# Side-chain changes in a nanobody against a bacterial DUF2185 domain-containing protein

The target is a bacterial DUF2185 domain-containing protein: MSLFNLFGKGKNDQNKPEFKFNDPENKAVFTCNHVVDEKCPILYASHDTDGDWQFLCGGNDHTEENAKLISLKNAVELDNTLNELFEMPIGVGAERNGIGGKWEPFRL

The starting nanobody, numbered sequentially rather than by an antibody scheme, is: QLQLVESGGGLVQAGGSMRLSCAASGSISAALFGWHRQAPGKQRELVAAIGDSVLYVDDSVKGRFTISRDNTKNTVYLQMNSLKVEDTAVYYCARFKMGREYPNYWGQGTQVTVSS

Here is the predicted structure of the unmutated complex.
Amino acid sequence: MSLFNLFGKGKNDQNKPEFKFNDPENKAVFTCNHVVDEKCPILYASHDTDGDWQFLCGGNDHTEENAKLISLKNAVELDNTLNELFEMPIGVGAERNGIGGKWEPFRL
Amino acid sequence: QLQLVESGGGLVQAGGSMRLSCAASGSISAALFGWHRQAPGKQRELVAAIGDSVLYVDDSVKGRFTISRDNTKNTVYLQMNSLKVEDTAVYYCARFKMGREYPNYWGQGTQVTVSS
């Protein structure tokens, strides 16, 4: 019996991204069509003073024409490294150069 | 600075209708707007949002509330139909920035009270 037959059985449907945010999973959050439709990486995040979250691609052209709203759970499912921001306070944003990169904070 | 002034609130019986207006002191073209509400003892919540088209309507009001805008009047609207007592709240109009640029702007709020 070859060794490859021993690896043919895995658990395929049990991996769900952890959700670390204190906000409700169904909270509406802002994103852009670049993330949702074009699958661009999330490189910008903000936790606005009113409690809203934004998760955007790294581009500079974000307007009402390309804005989207999704649930916070859906955002985390798109990129579970967003969980690293669960303690980011209101009035703070963060940017990074790529998925898995270090989030660099800034005041809004 | 942009100023936002809500109007149209007041007392209404359950099942009734009401239209809120948010008048902006300047052009609202190319801007993202939302209506939030805050019921007594609760956190402020996003009810609906609009960009160049409607982007979001909360499930609790879907089919009953409609957000719209009239750029020629620099005004954003929230049409509220089939009102319920649980819709009682202060309603706030807001302009949202996307990304690092402008700060968000909020109106003063307008009270909506739905009596049974």

All structures and binding changes described here are computed predictions, not measurements.

## 1. D52N

The CDR2 mutation D52N leaves predicted binding essentially unchanged from the starting design, which serves as the first reference. The binder's Asp52 only grazes target Glu64, and Asn52 makes similarly faint contact with neighbouring Glu65. Removing a negative charge beside these glutamates appears to achieve little by itself, so the reference stays.

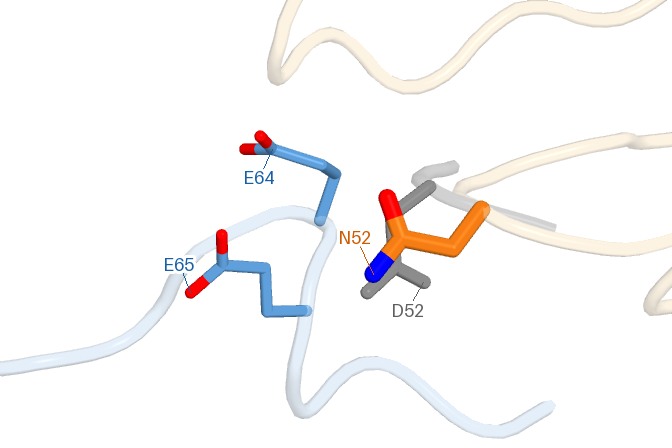
D52N beside target Glu64 and Glu65, with the old side chain in gray, the new one in orange and target residues in blue. The close-ups each come from a single predicted structure, whose polar contacts are dashed; the description keeps to bonds found in a majority of the models.

## 2. M98Q

M98Q, in CDR3, is predicted to diminish binding. In the reference, Met98 rests against target Phe30, His62 and Ala67, whereas the glutamine design has no reliable placement on the target. Glutamine is about as long as methionine but ends in a polar amide, which probably suits this largely nonpolar patch less well.

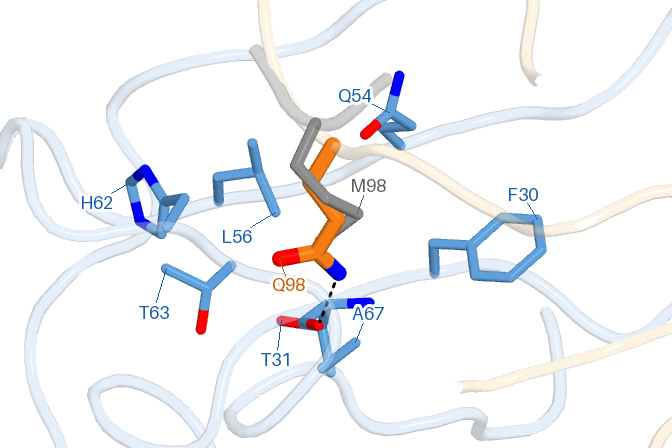
M98Q among target residues including Phe30, Leu56, His62 and Ala67.

## 3. M98L

With M98L, the design outperforms the reference in silico. Leu98 keeps methionine's contacts with target Phe30, His62 and Ala67 and also reaches Leu56, although the binder's Leu32 loses its contact with Phe30. A branched, less flexible hydrophobic side chain plausibly fits this patch more snugly. This design becomes the reference.

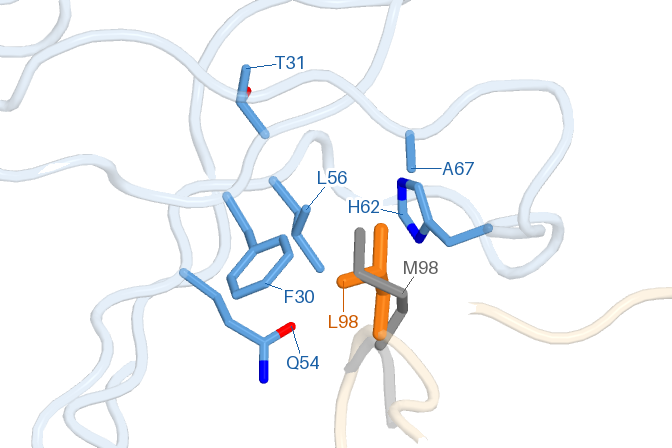
M98L with target Phe30, Leu56, His62 and Ala67 around it.

## 4. G99I

Changing the next CDR3 residue with G99I is predicted to diminish binding sharply. Gly99 uses its backbone to hydrogen-bond with target Tyr44 and Gln54, and the isoleucine design yields no dependable bound structure. Glycine adopts backbone angles that are difficult for a β-branched residue, so the mutation may disturb the loop shape that presents those bonds.

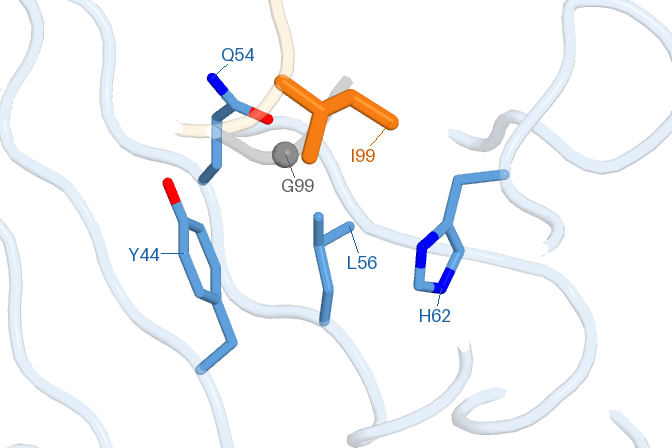
G99I laid onto the reference pose, near target Tyr44, Gln54, Leu56 and His62.

## 5. A30N and G99W

This design pairs A30N in CDR1 with G99W in CDR3, and it underperforms in silico. Where Ala30 only brushes target Glu64, Asn30 makes a backbone hydrogen bond to it. Trp99 retains the backbone bonds to target Tyr44 and Gln54 and lays its side chain against Tyr44, Leu56, Asn60 and His62.

Elsewhere, the binder's His36 loses a hydrogen bond to target Asp52, and its Arg100 no longer rests on target Tyr44. These losses may outweigh the added contacts, though the effects of the two mutations cannot be separated. Neither is kept.

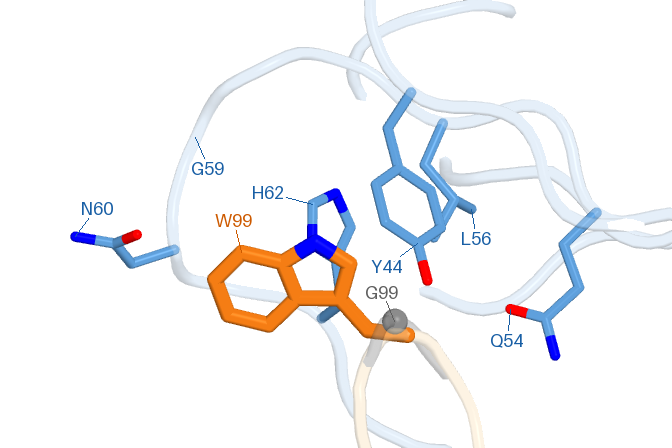
G99W with target Tyr44, Gln54, Leu56, Asn60 and His62.

## 6. R100Y

Predicted binding diminishes with R100Y. In the reference, Arg100 of CDR3 lies against target Tyr44 and Phe106 and forms a salt bridge with Glu95. The tyrosine design cannot be placed with confidence. Its ring could in principle suit the aromatic neighbours, but it offers no positive charge to Glu95, which is a likely cost.

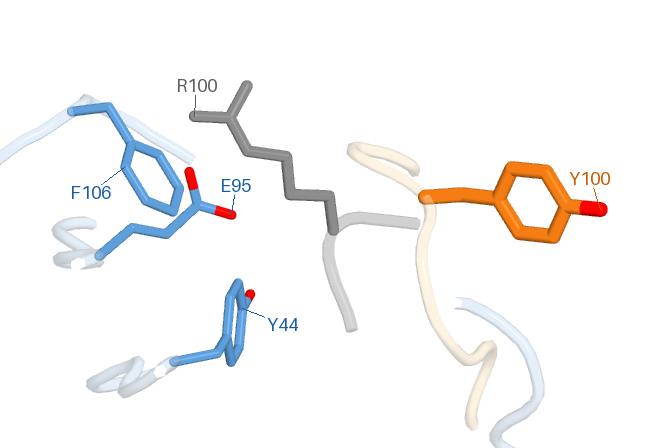
R100Y superimposed on the reference pose, with target Tyr44, Glu95 and Phe106.

## 7. D52Y

D52Y performs on a par with the reference in silico. In this reference, the binder's Asp52 sits close to the like charge of target Glu65. Tyr52 removes that pairing, leans on target Glu64 and Glu65, and forms a hydrogen bond between its own backbone and that of Glu64. These favorable-looking contacts do not explain the flat result, and the mutation is not carried forward.

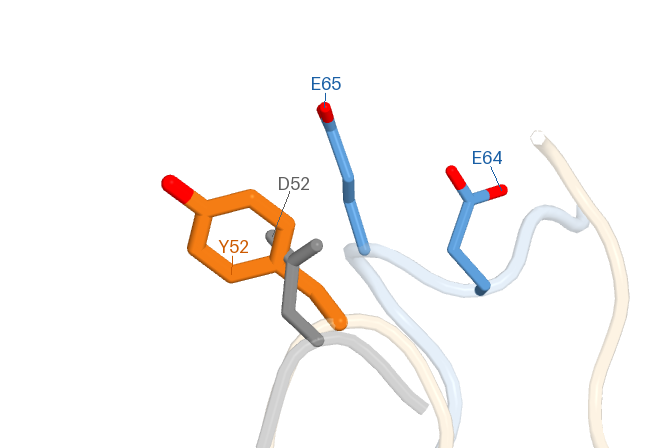
D52Y next to target Glu64 and Glu65.

## 8. L98F and G99F

Together, L98F and G99F are predicted to diminish binding. The reference has Leu98 nestled among target Phe30, Leu56, His62 and Ala67, with Gly99 bonded to target Tyr44 and Gln54. How the double mutant sits is uncertain. Adjacent aromatic rings may be hard to accommodate in this stretch of CDR3, but either mutation could be responsible.

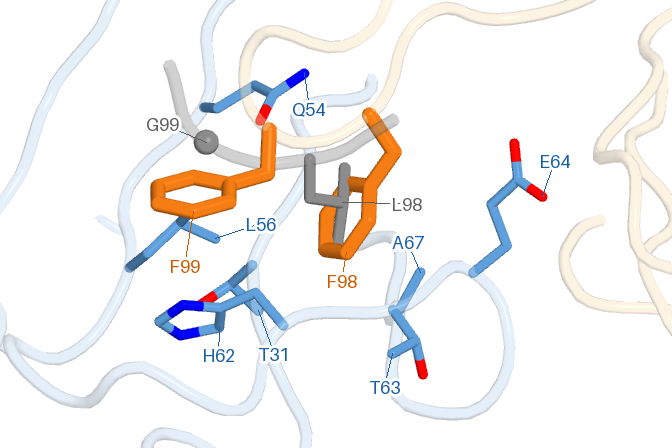
L98F and G99F near target Gln54, Leu56, His62 and Ala67.

## 9. L32I and G99A

The design carrying L32I in CDR1 and G99A in CDR3 underperforms by a wide margin in silico. Leu32 ordinarily touches target Glu64 and Ala67, while Gly99 supplies its backbone hydrogen bonds. No trustworthy arrangement emerges for the mutant. Both changes look conservative, yet moving a branch point or adding a methyl group may be enough to upset a close fit.

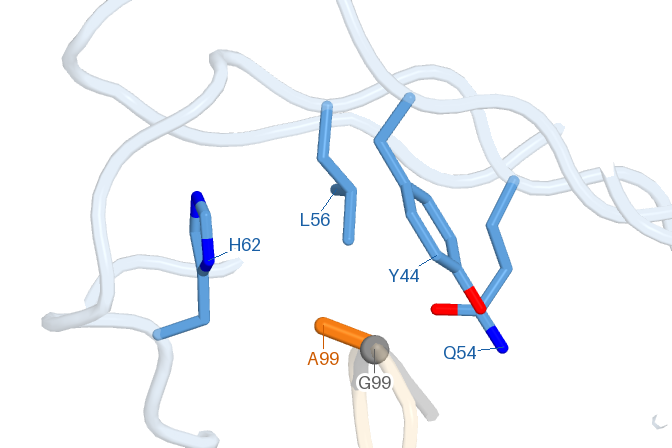
G99A with target Tyr44, Gln54, Leu56 and His62.

## 10. L32W

On its own, L32W is predicted to diminish binding. Leucine's contacts with target Glu64 and Ala67 give way to a complex too uncertain to interpret. The much larger indole ring may fit poorly where CDR1 meets the target, and Leu32 stays.

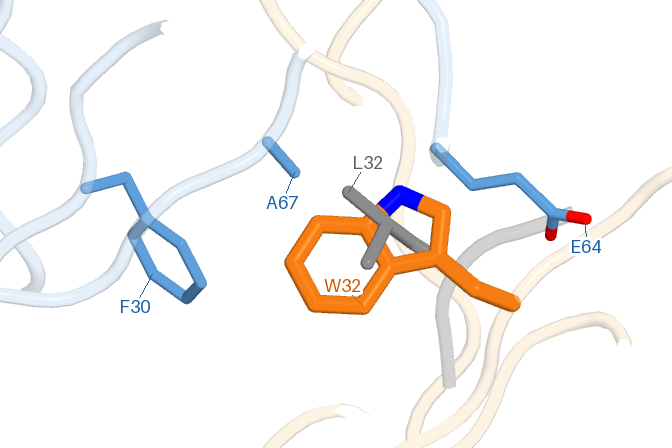
L32W beside target Phe30, Glu64 and Ala67.

## 11. G99P

G99P falls far short of the reference in silico. The mutant has no well-defined bound position in which to look for glycine's hydrogen bonds to target Tyr44 and Gln54. Proline lacks a backbone NH and tightly restricts backbone angles, both plausible liabilities for a residue that engages the target through its main chain.

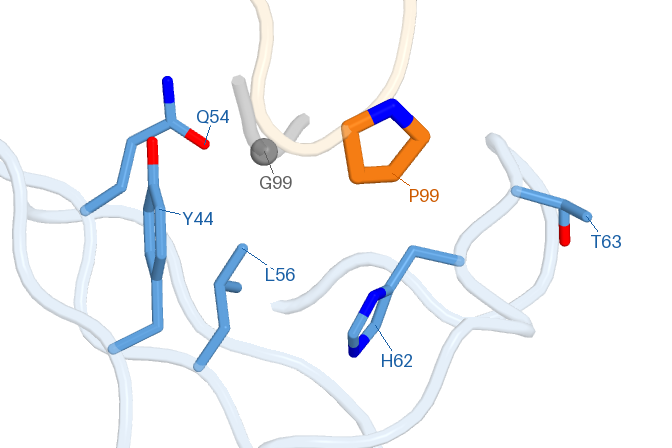
G99P near target Tyr44, Gln54, Leu56 and His62.

## 12. A49S and L98Y

Combining A49S in CDR2 with L98Y in CDR3 is predicted to diminish binding greatly. Ala49 has only glancing contact with target Leu69, whereas Leu98 occupies the patch around target Leu56 and His62. Neither new side chain can be located reliably. The bulky, hydroxyl-bearing tyrosine is the likelier cause, although this design does not isolate it.

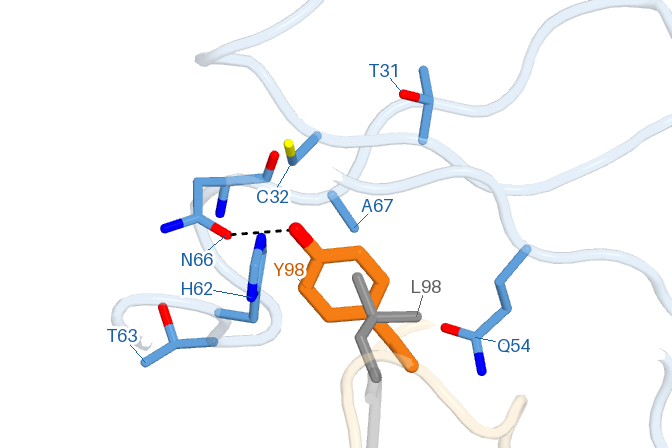
L98Y among target residues including Thr31, Gln54, His62 and Ala67.

## 13. L32V and R100P

With L32V and R100P, the design underperforms in silico. Its placement is unresolved, so the reference contacts are the only guide. Valine may be too short to match leucine's reach to target Glu64 and Ala67, and proline cannot reproduce arginine's salt bridge to target Glu95. Either or both could matter.

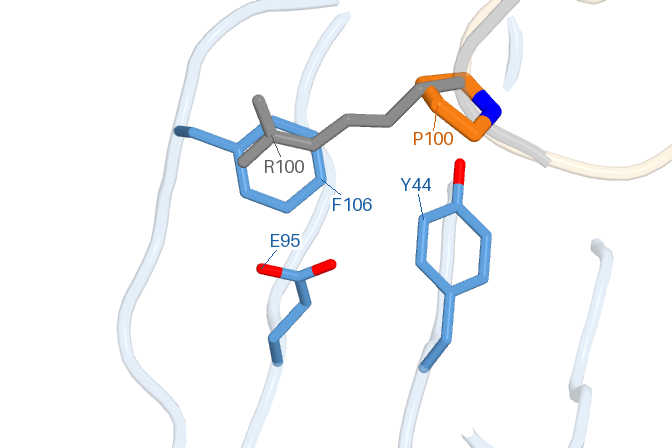
R100P with target Tyr44, Glu95 and Phe106.

## 14. L32R

L32R brings a steep drop in predicted binding. Leu32 lies against target Glu64 and Ala67, so arginine might seem a natural partner for the glutamate, but no convincing complex forms in the prediction. Read alongside the other substitutions here, this suggests that leucine's size and nonpolar shape matter more than a possible charge pair. The M98L design remains the reference.

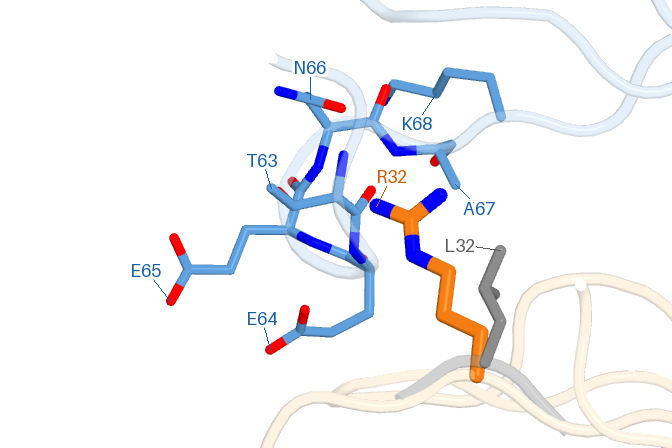
L32R laid onto the reference pose, beside the target stretch from Thr63 to Lys68.

## 15. I28V and D52P

I28V in CDR1 and D52P in CDR2 are together predicted to boost binding strongly. Neither isoleucine nor valine at position 28 makes lasting contact with the target. Pro52 rests against target Glu64 and Glu65, replacing an aspartate whose charge is at odds with Glu65.

The surrounding interface shifts too. The binder's Leu32 regains target Phe30 and makes a backbone hydrogen bond to Glu64, while its Ser53 bonds to the backbone of target Glu65. In exchange, binder residues Leu32, Leu55 and Leu98 lose contact with target Ala67, Leu69 and Phe30, respectively.

Asparagine and tyrosine also remove the charge at position 52, without benefit, so charge relief alone is an unlikely explanation. Proline may hold CDR2 in a favorable shape, and Val28 may contribute indirectly. Both mutations enter the new reference.

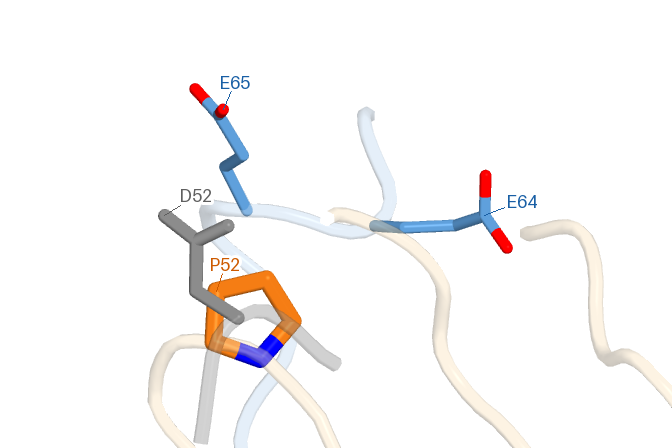
D52P alongside target Glu64 and Glu65.

## 16. F96I

The CDR3 mutation F96I outperforms the updated reference in silico. Both Phe96 and Ile96 sit against target Phe30, and the binder's Val54 now gains contact with target Ala67. The smaller hydrophobic side chain may let neighbouring CDR2 settle closer while still covering Phe30. Ile96 is carried forward.

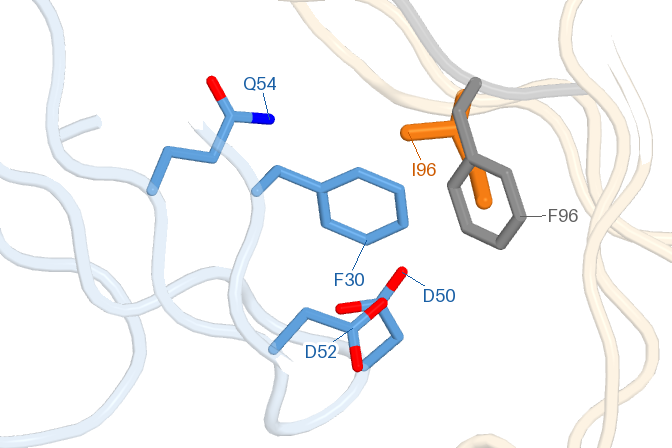
F96I with target Phe30, Asp50, Asp52 and Gln54.

## 17. F33M and Y102G

Adding F33M in CDR1 and Y102G in CDR3 is predicted to boost binding. Position 33 has no persistent target contact before or after, and Gly102 gives up the contact that Tyr102 makes with target Leu108. The binder's Arg95 now lies against target Glu64, while its Lys97 stops doing so. Target Tyr44 loses both its hydrogen bond with Gly99 and its contact with Arg100.

These contacts do not readily explain the gain. The loops may adopt a more favorable shape, but neither mutation can be credited alone. Both are kept.

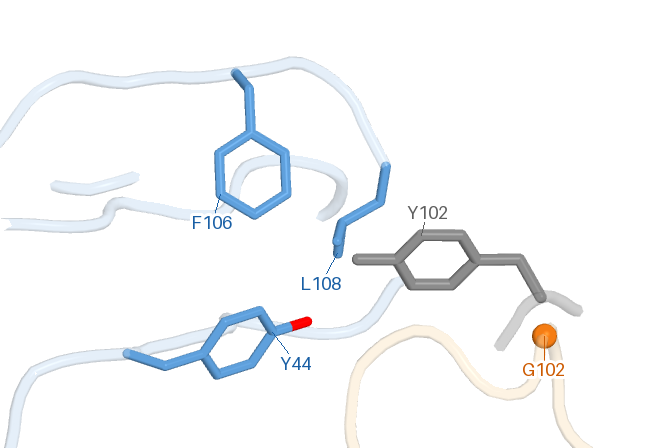
Y102G near target Tyr44, Phe106 and Leu108.

## The resulting design

Design 17 ranks highest overall and far outperforms the starting nanobody in silico, with a confidently predicted interface. It carries I28V, F33M, D52P, F96I, M98L and Y102G.

Its sequence is: QLQLVESGGGLVQAGGSMRLSCAASGSVSAALMGWHRQAPGKQRELVAAIGPSVLYVDDSVKGRFTISRDNTKNTVYLQMNSLKVEDTAVYYCARIKLGREGPNYWGQGTQVTVSS

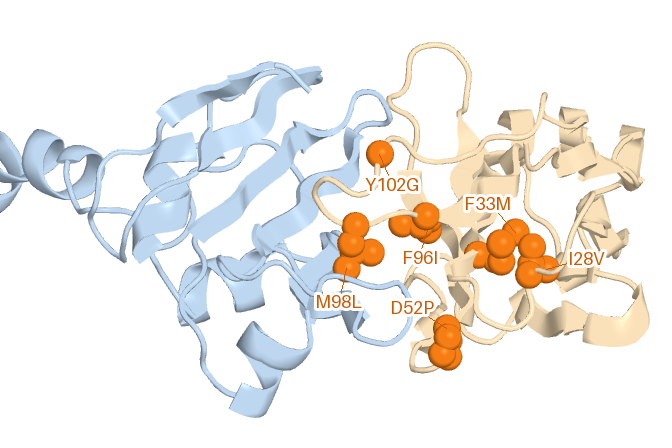
The whole final complex, with the target in pale blue, the binder in pale orange and side chains that differ from the start as orange spheres.

## What this target wants from a binder

The predictions favor a CDR3 with medium-sized aliphatic side chains: Ile96 against target Phe30, and Leu98 against target Leu56, His62 and Ala67. Beside these, the backbones of Lys97 and Gly99 hydrogen-bond to target Gln54. Positive charges meet the target's acidic residues, with Arg95 and Lys97 bridging to Glu64, and Arg100 bridging to Glu95 while lying on Phe106.

In the other loops, the predictions favor Leu32 against target Phe30 and Glu64, and Pro52, tested only alongside Val28, next to target Glu65. The binder's Ser53 bonds to that glutamate's backbone, while Val54 and Tyr56 cover target Leu69. The framework also takes part in the modelled interface: His36, Leu46 and Trp106 meet target Asp52, Phe30 and Asp50, respectively, though no mutation tests them.

The predictions argue against replacing the binder's Gly99, putting a polar residue at 98, placing a bulky or charged residue at 32, or giving up Arg100. Aromatic residues at 98 also fare poorly, though only in paired mutations. Extra contacts alone do not ensure better predicted binding, which seems to depend more on side chains that fit while preserving the shape of the loops.